# Mutating an antibody Fv against a Clostridium VbhA domain protein

Target, the antitoxin VbhA domain-containing protein from Clostridium: MKDKSLIKNSTREERQKRVNGAIAIQMTEGPAPPKEAMDLYQKYIDGAMEIDEILKILIEKYTVK

Starting Fv, with its heavy (H:) and light (L:) chains each numbered sequentially: VH: EVQLVQSGAEVKKPGSSVKVSCKASGYTDTFYAESWVRQAPGQGLEWMGEIRSSFEYAYYAQKFQGRVTITADESTSTAYMELSSLRSEDTAVYYCARFESYPPDRHYWGQGTLVTVSS VL: NFMLTQPHSVSESPGKTVTISCTRSSGDIGKGFVQWYQQRPGSAPTTVIYRNSKRASGVPDRFSGSIDSSSNSASLTISGLKTEDEADYYCQSYGSPKKNAVFGGGTKLTVL

Folding the sequences together gives this model.
């Protein structure tokens, strides 16, 4: 169920918590996300860009081909 | 304490698909990642992909991109791995593994599901 | 991407210490956390070490993990070796910035 993550269905606080969780899981793999990824997550937190768009960008840039 | 219980063994024909389930029992709400790892007879472990609770997004090994789909149904605490276009070299035991980041960090493995692909 | 190379087998006597190596072929071992898994014959794997050196819940203190930047490798060390430690051991790490996991080929530990 992804509707709860939409900016229109969430508060800034809730979006911050979701990003914090994603970072916590990622940090079990290695270092914190690079600055570019953190800047994109901040746009989601601030309500400027939906997470699906951000994840598409990050996956396309960082997915092994 | 969480236990991961996987669906039972399957025998499949080449070209078909298989969908293995992994149910977490005793679940508490937390951030998690759930991975799928397979092991062909007499071989080592091979990572297939994982799904993460934040945003419920899945990541796949390049080898399996386009053939594997990993999903989760949080209402039933069950994750699924579906592998399509099966061939004999897909014969393996398929494991789910789960990491939970709540204090303390927890690691769980399912019992494994044997999938046999034969003509 | 990269490979993780482990010795095919190691053996040691009860009460002694064994070290299993895991060498990364390219990229810095320090850029992706290393995990170690134990698989006893006929059983599912279990997690022993994660994030290079942290023991999973219930794992005895005699298991330890480390990394060595100079050799671009990780090590699993088992002291006070017991017959119950006889198993296959796998290292695993992640690519960075790419999100892929790679397993080593596995090491069969025999306790003589």
């Amino acid at each position: 169920m992804k509707d709860k993550s939409l900016i229109k269905n969430s508060t800034r606080e809730e979006r911050q918590k979701r990003v914090n969780g994603a970072i916590a899981i990622q940090m079990t793999e290695g270092p914190a996300p690079p600055k570019e990824a953190m800047d994109l997550y901040q746009k989601y937190i601030d309500g400027a860009m939906e997470i699906d768009e951000i994840l598409k960008i990050l996956i396309e840039k960082y997915t092994v081909k | 304490e969480v236990q991961l219980v996987q669906s039972g063994a399957e025998v499949k024909k080449p070209g078909s698909s298989v969908k293995v389930s992994c149910k977490a029992s005793g679940y508490t709400d937390t951030f998690y990642a759930e991975s799928w790892v397979r092991q062909a007879p007499g071989q080592g472990l091979e990572w297939m992909g994982e799904i993460r609770s934040s945003f419920e997004y899945a990541y796949y090994a390049q080898k399996f991109q386009g053939r594997v789909t990993i999903t989760a149904d949080e209402s039933t605490s069950t994750a699924y791995m579906e592998l399509s276009s099966l061939r004999s070299e897909d014969t393996a035991v398929y494991y789910c593994a789960r990491f939970e980041s709540y204090p303390p960090d927890r690691h769980y493995w399912g019992q494994g599901t044997l999938v046999t692909v034969s003509s | 991407n990269f490979m993780l190379t482990q010795p095919h087998s190691v053996s040691e006597s009860p009460g002694k210490t064994v070290t299993i190596s895991c060498t990364r072929s390219s990229g810095d071992i320090g850029k992706g956390f290393v995990q170690w898994y134990q698989q006893r014959p006929g059983s599912a794997p279990t997690t022993v070490i994660y994030r290079n050196s942290k023991r999973a819940s219930g794992v005895p203190d005699r298991f330890s993990g480390s990394i060595d930047s100079s050799s671009n490798s990780a090590s699993l060390t088992i002291s006070g070796l017991k017959t119950e430690d006889e198993a296959d051991y796998y290292c695993q790490s992640y690519g960075s910035p790419k999100k892929n996991a790679v397993f080593g080929g596995g090491t069969k530990l025999t306790v003589l």

All structures and effects described here were computed, and none was measured in an experiment.

## H:E56I and L:N100R

The variant combining H:E56I and L:N100R outperformed the starting design in silico. In CDR-L3, L:Asn100 had only grazed target Val64, whereas L:Arg100 formed a salt bridge with target Glu29. That glutamate already paired with H:Arg52 but also lay near the like charge of H:Glu50, so extra positive charge plausibly suited the site.

In CDR-H2, H:Glu56 had rested against target Lys2, and the isoleucine found no lasting contact. Elsewhere, H:Ser54 gained packing on target Gly21 but lost its hydrogen bond to the backbone of target Ala22, and L:Pro97 reached target Ile59. Neither mutation could be credited alone, and both were carried into the running best.

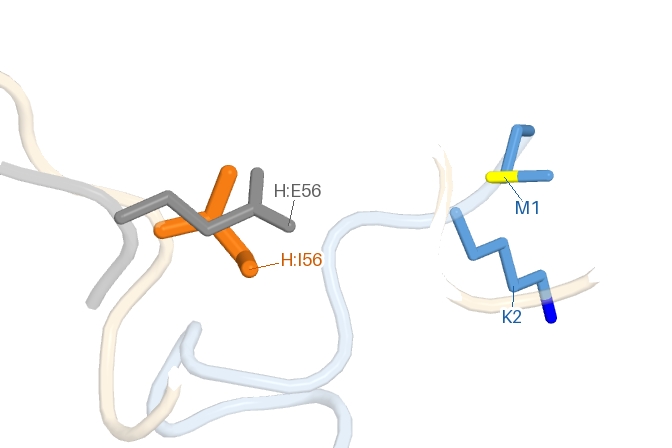
H:E56I near target Met1 and Lys2, with the old side chain in gray, the new one in orange and target residues in blue. The close-ups each come from a single predicted structure, whose polar contacts are dashed; the text follows the consensus of the predictions, so the two can differ.

## H:S53H

H:S53H was predicted to destabilize the complex severely and was dropped. H:Ser53, in CDR-H2, had made only marginal contact with target Ile25, and with histidine the binder could not be placed reliably. The ring may have been too bulky for this part of the loop, although there were no dependable contacts to confirm that.

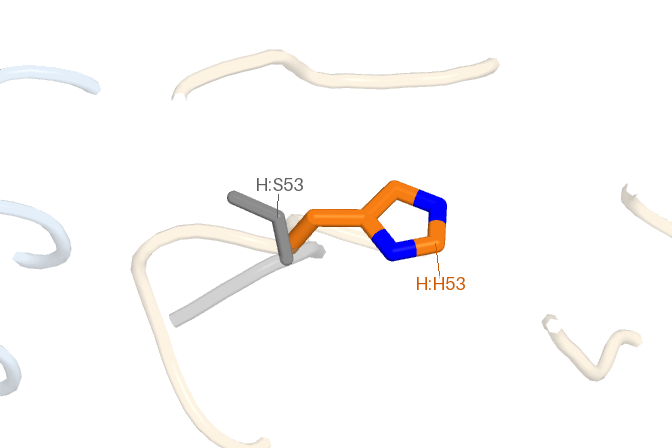
H:S53H with the variant laid onto the earlier design's pose, where no target residue is close enough to be drawn.

## L:K98R

L:K98R was expected to leave affinity about unchanged, so the running best kept its lysine. L:Lys98 had lain against target Thr63, while the arginine had no consistent partner. In the heavy chain, H:Ser54 regained its hydrogen bond to the backbone of target Ala22. Either the changes offset each other, or this CDR-L3 contact contributed little.

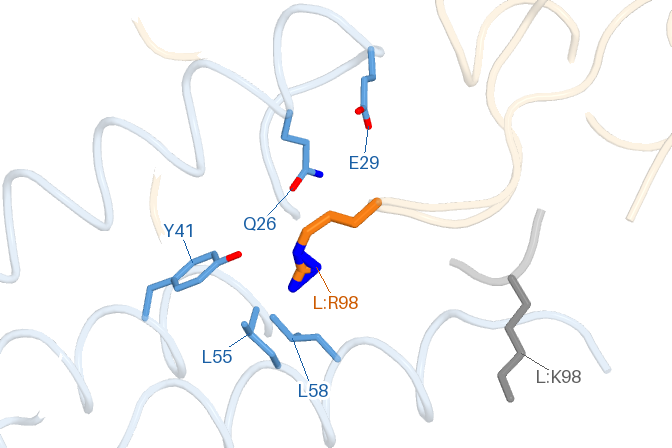
L:K98R with the old binder laid onto the new pose, showing target Gln26, Glu29, Tyr41, Leu55 and Leu58.

## H:S53N

H:S53N was expected to enhance affinity and joined the running best. Like the serine, the asparagine only brushed target Ile25, though it now also lightly touched target Arg18. In CDR-H1, H:Phe31 gained packing against target Lys17.

These small changes did not fully explain the gain. Asparagine is polar and smaller than histidine, and it readily adopts turn conformations, so it may have supported a useful shape of CDR-H2.

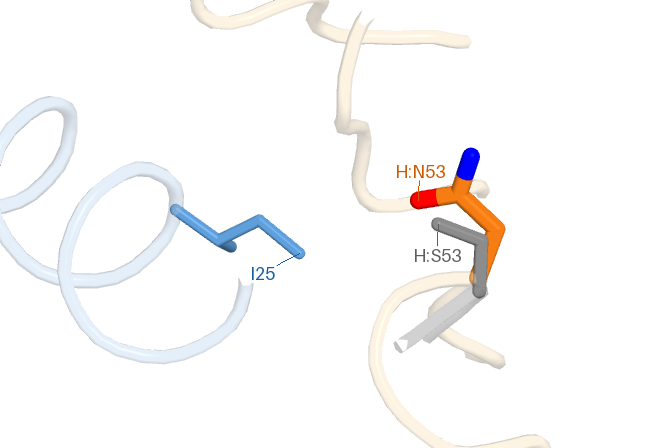
H:S53N beside target Ile25.

## H:A33W

The H:A33W variant underperformed the running best by a wide margin in silico and was set aside. H:Ala33, in CDR-H1, had been just within reach of target Ile25, and the tryptophan variant gave no trustworthy binding pose. Because H:Phe31 and H:Arg52 already lay against that isoleucine, there was probably no room for an indole. A lightly contacting alanine does not always mark a cavity that can be filled.

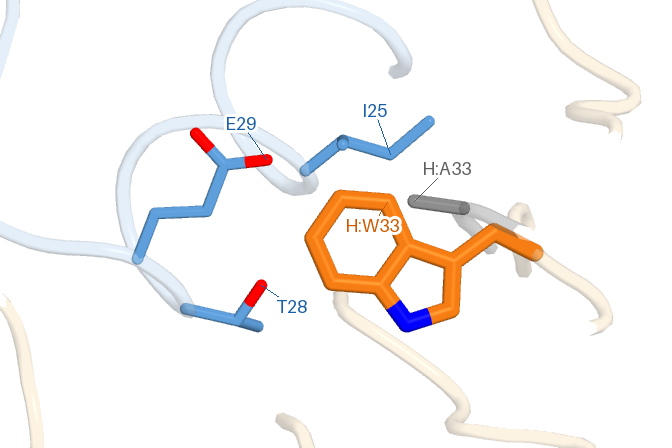
H:A33W with target Ile25, Thr28 and Glu29.

## H:I56D

H:I56D was predicted to stabilize the complex, and this variant became the running best. Where the isoleucine had lacked a stable contact, H:Asp56 packed against target Lys2 and made a backbone-to-backbone hydrogen bond with target Met1.

Its neighbors engaged the target's N-terminus too. H:Asn53 and H:Phe55 gained backbone hydrogen bonds to target Lys2, and H:Tyr57 settled against target Met1. In exchange, H:Phe31 lost its packing on target Lys17, as did H:Ser54 on target Gly21. Since the new hydrogen bonds ran through the main chain, aspartate probably favored a loop shape that matched the N-terminus, with its negative charge also suiting the nearby lysine.

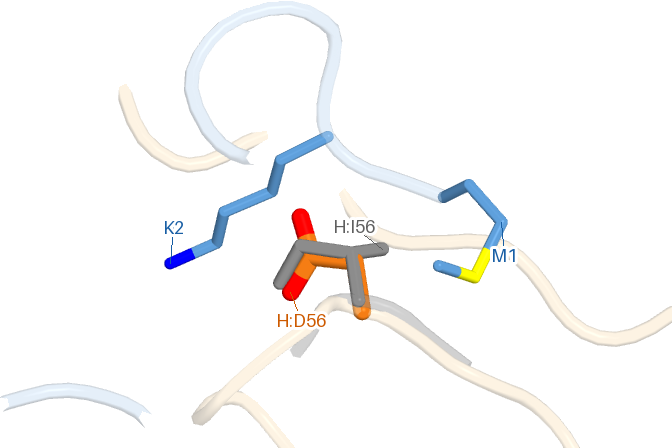
H:I56D next to target Met1 and Lys2.

## H:S54G

H:S54G was expected to reduce affinity sharply, so the serine stayed. H:Ser54 had made a backbone hydrogen bond to target Arg18 and sat against target Ala22, on the face of a helix. With glycine, no reliable complex emerged. Glycine can still form backbone hydrogen bonds, so the likelier causes were the missing side-chain packing and a more flexible loop.

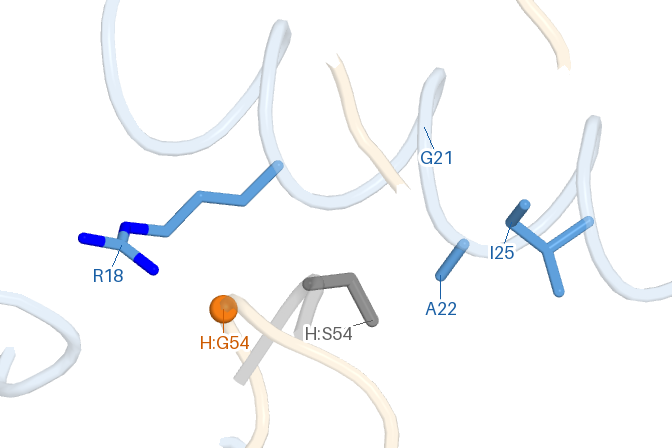
H:S54G with target Arg18, Gly21, Ala22 and Ile25.

## H:F55G and L:R100A

Together, H:F55G and L:R100A were predicted to destabilize the complex greatly, and neither was kept. H:Phe55 had nestled among target Met1, Arg18, Val19, Ala22, Tyr44 and Ile51, while L:Arg100 had paired with target Glu29. The variant could not be positioned with confidence. It removed a hydrophobic anchor and a salt bridge at once, so the share of each could not be separated.

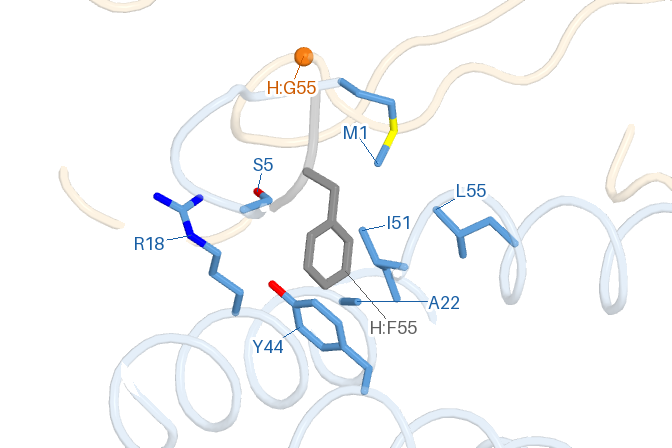
H:F55G with the variant laid onto the earlier design's pose, among target Met1, Ser5, Arg18, Ala22, Tyr44, Ile51 and Leu55.

## H:R52G

H:R52G heavily underperformed in silico and was discarded. H:Arg52, in CDR-H2, had both packed against target Ile25 and formed a salt bridge with target Glu29. The glycine variant had no dependable pose. Glycine could supply neither interaction, and removing the positive charge may also have exposed the repulsion between H:Glu50 and target Glu29.

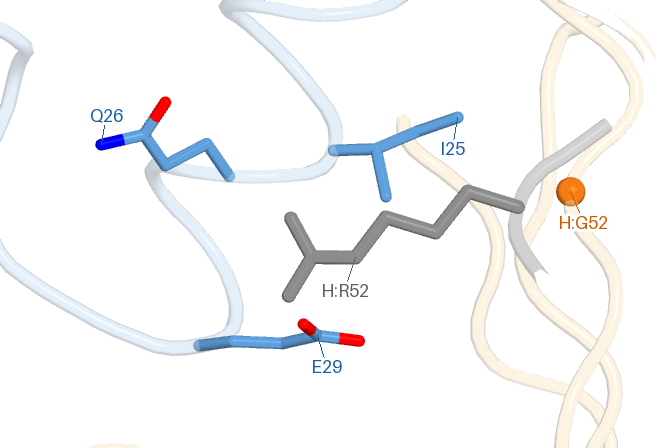
H:R52G with target Ile25, Gln26 and Glu29.

## H:D56E

H:D56E was expected to reduce affinity substantially, and the running best retained aspartate. The glutamate still lay against target Lys2 and even formed a salt bridge with it. However, its backbone hydrogen bond with target Met1 disappeared, as did those from H:Asn53 and H:Phe55 to target Lys2.

New packing of H:Ser54 on target Gly21 and L:Pro97 on target Thr63 did not compensate. The charge was the same and the side chain only a methylene longer, which suggested that backbone fit mattered more here than an ion pair.

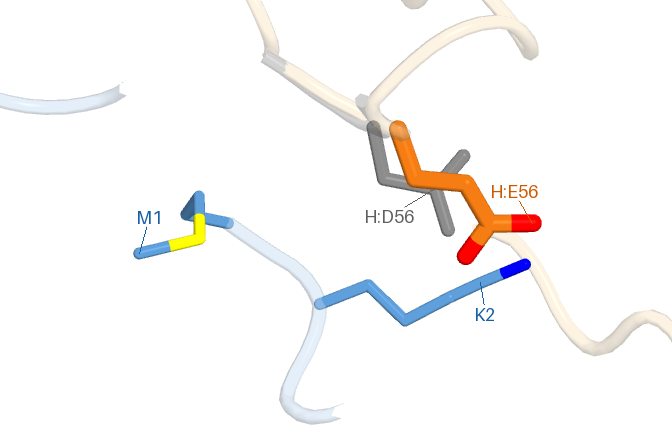
H:D56E alongside target Met1 and Lys2.

## H:F31I and H:Y32F

The CDR-H1 pair H:F31I and H:Y32F underperformed in silico and was not carried forward. H:Ile31 covered target Gly21 and Ile25 as the phenylalanine had, and H:Phe32, like the tyrosine, only skimmed target Ile25.

The losses appeared elsewhere: H:Tyr57 left target Met1, the framework residue H:Glu74 lost a salt bridge with target Lys2, and L:Arg51 lost a hydrogen bond to the backbone of target Met27. H:Ser54 gained packing on target Gly21. The binder may have shifted in its seat, but neither mutation could be singled out as the cause.

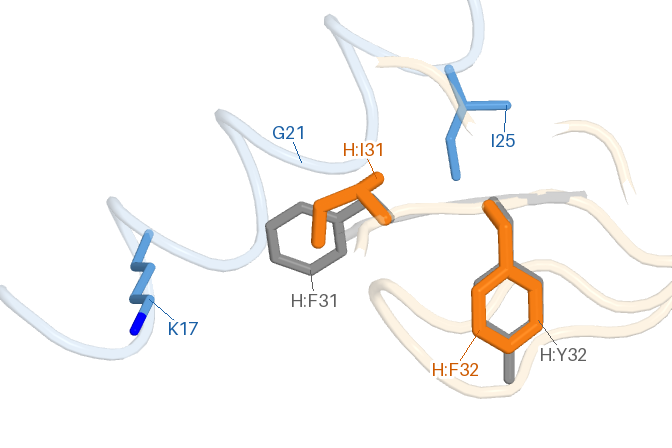
H:F31I and H:Y32F with target Lys17, Gly21 and Ile25.

## H:D56S

H:D56S was predicted to destabilize the complex markedly and was rejected. The serine kept only a faint contact with target Met1, without the aspartate's backbone hydrogen bond or its packing on target Lys2. H:Asn53 and H:Phe55 again lost their hydrogen bonds to that lysine, and H:Tyr57 came away from target Met1.

A small polar side chain was apparently not enough. Among the residues tried here, only aspartate, which is both short and acidic, supported the backbone pairing.

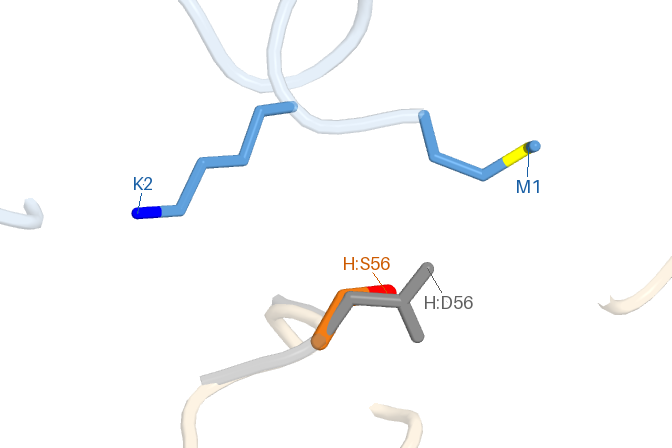
H:D56S near target Met1 and Lys2.

## H:F31H

The H:F31H variant performed about level with the running best in silico, and phenylalanine was retained. Histidine preserved the packing on target Gly21 and Ile25, although L:Arg51 lost its hydrogen bond to the backbone of target Met27. A glycine leaves a shallow patch on a helix, and either flat ring seemed able to cover this one.

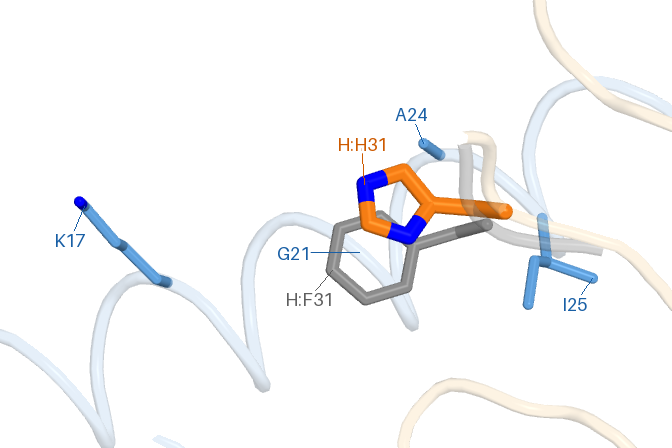
H:F31H with target Lys17, Gly21, Ala24 and Ile25.

## L:F33S

L:F33S was expected to reduce affinity greatly and was not adopted. In CDR-L1, L:Phe33 had stretched across target Thr28, Glu29 and Gly30, where a helix gives way to a loop. Serine kept the main-chain hydrogen bond and packing with target Glu29 and added hydrogen bonds to the backbone of target Glu29 and Gly30, but it covered less of the surface.

H:Phe99 gained contact with target Thr28, while H:Phe55 and H:Asp56 lost their backbone bonds to the target's N-terminus and L:Pro97 left target Ile59. The added polar bonds apparently could not replace the broad ring.

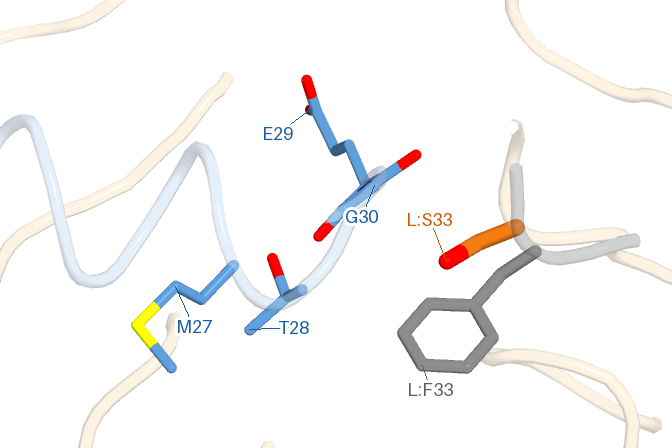
L:F33S with target Met27, Thr28, Glu29 and Gly30.

## L:F33L

With L:F33L, the design strongly underperformed in silico, leaving the running best unchanged. Leucine kept the packing on target Thr28, Glu29 and Gly30 as well as the backbone hydrogen bond, so the local contacts did not explain the result.

Farther away, H:Phe31 moved from target Ile25 toward target Lys17 and Arg18, H:Phe99 met target Ile25, and H:Asn53 and H:Phe55 lost their bonds to target Lys2. Taken with the serine variant, this suggested that the aromatic ring helped orient the whole Fv.

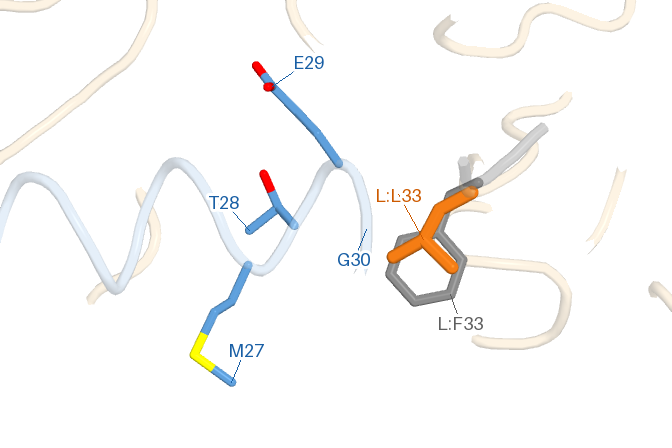
L:F33L beside target Met27, Thr28, Glu29 and Gly30.

## L:R100L

L:R100L was predicted to destabilize the complex severely, so arginine remained. Leucine gave up the salt bridge with target Glu29 and found no steady contact in its place. H:Asp56 and L:Arg51 lost their hydrogen bonds to the target backbone, and H:Phe31 traded target Ile25 for Lys17. New packing of H:Phe99 on target Ile25 and Thr28 did not make up the difference. As a single mutation, this supported the inference that the acidic site favored a positive partner at L:100.

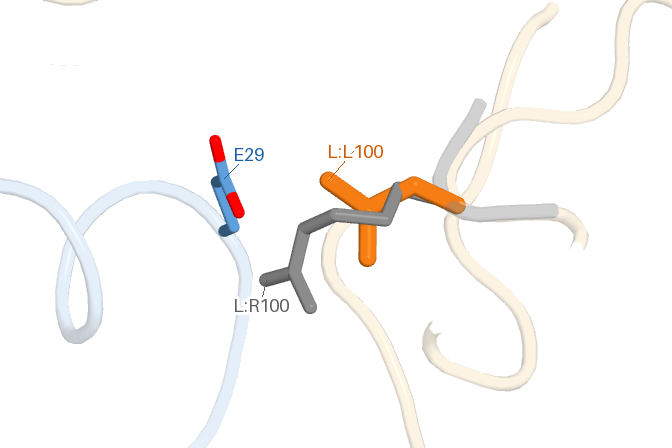
L:R100L with target Glu29.

## H:F55L

H:F55L was expected to reduce affinity by a large margin and was not kept. Leucine still touched target Arg18, Ala22 and Ile51 and added target Leu55, but it no longer reached target Met1, Val19 or Tyr44. The backbone bonds from H:53, H:55 and H:56 to the target's N-terminus all vanished, along with the packing of H:Tyr57 on target Met1, although H:Ser54 gained contacts with target Gly21 and Ala22. Hydrophobicity alone seemed insufficient, and the pocket probably called for the reach and flat shape of phenylalanine.

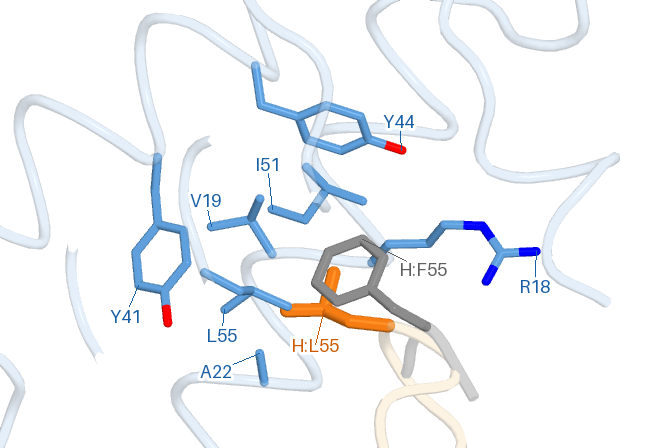
H:F55L among target Arg18, Val19, Ala22, Tyr41, Tyr44, Ile51 and Leu55.

## The resulting design: H:S53N, H:E56D and L:N100R

The overall best design carried H:S53N, H:E56D (by way of isoleucine) and L:N100R. It far outperformed the starting Fv in silico, and its interface was predicted with moderate confidence.

Its sequence: VH: EVQLVQSGAEVKKPGSSVKVSCKASGYTDTFYAESWVRQAPGQGLEWMGEIRNSFDYAYYAQKFQGRVTITADESTSTAYMELSSLRSEDTAVYYCARFESYPPDRHYWGQGTLVTVSS VL: NFMLTQPHSVSESPGKTVTISCTRSSGDIGKGFVQWYQQRPGSAPTTVIYRNSKRASGVPDRFSGSIDSSSNSASLTISGLKTEDEADYYCQSYGSPKKRAVFGGGTKLTVL

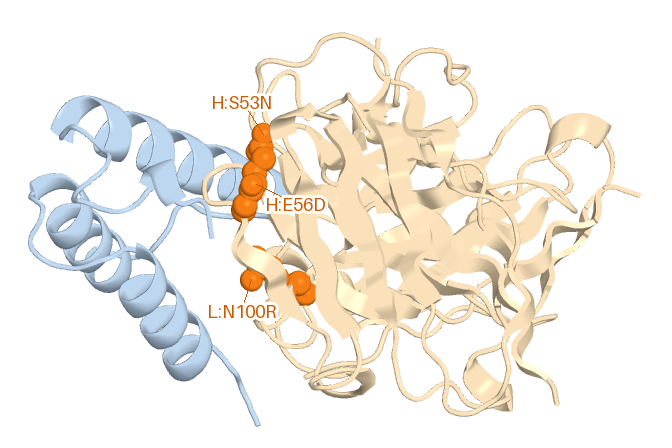
The whole final complex, with the target in pale blue, the binder in pale orange and the side chains that differ from the start as orange spheres.

## What this target wants from a binder

The predictions favored aromatic anchors at H:55 and L:33. H:Phe55 occupied the pocket around target Val19, Ala22, Tyr44 and Ile51, and L:Phe33 covered target Thr28 to Gly30. They also favored positive charge around target Glu29, supplied by H:Arg52 and L:Arg100. In CDR-H2, the compact polar residues H:Asn53, H:Ser54 and H:Asp56 did best, in a loop that hydrogen-bonded to target Met1, Lys2 and Arg18. There was some latitude for histidine at H:31 and arginine at L:98.

The predictions disfavored bulky rings at H:33 and H:53, glycine at the CDR-H2 positions tested, leucine in place of either anchor, and loss of either arginine at target Glu29. Even a new salt bridge or extra hydrogen bonds were a poor trade in the models when the backbone pairing with the target's N-terminus was lost.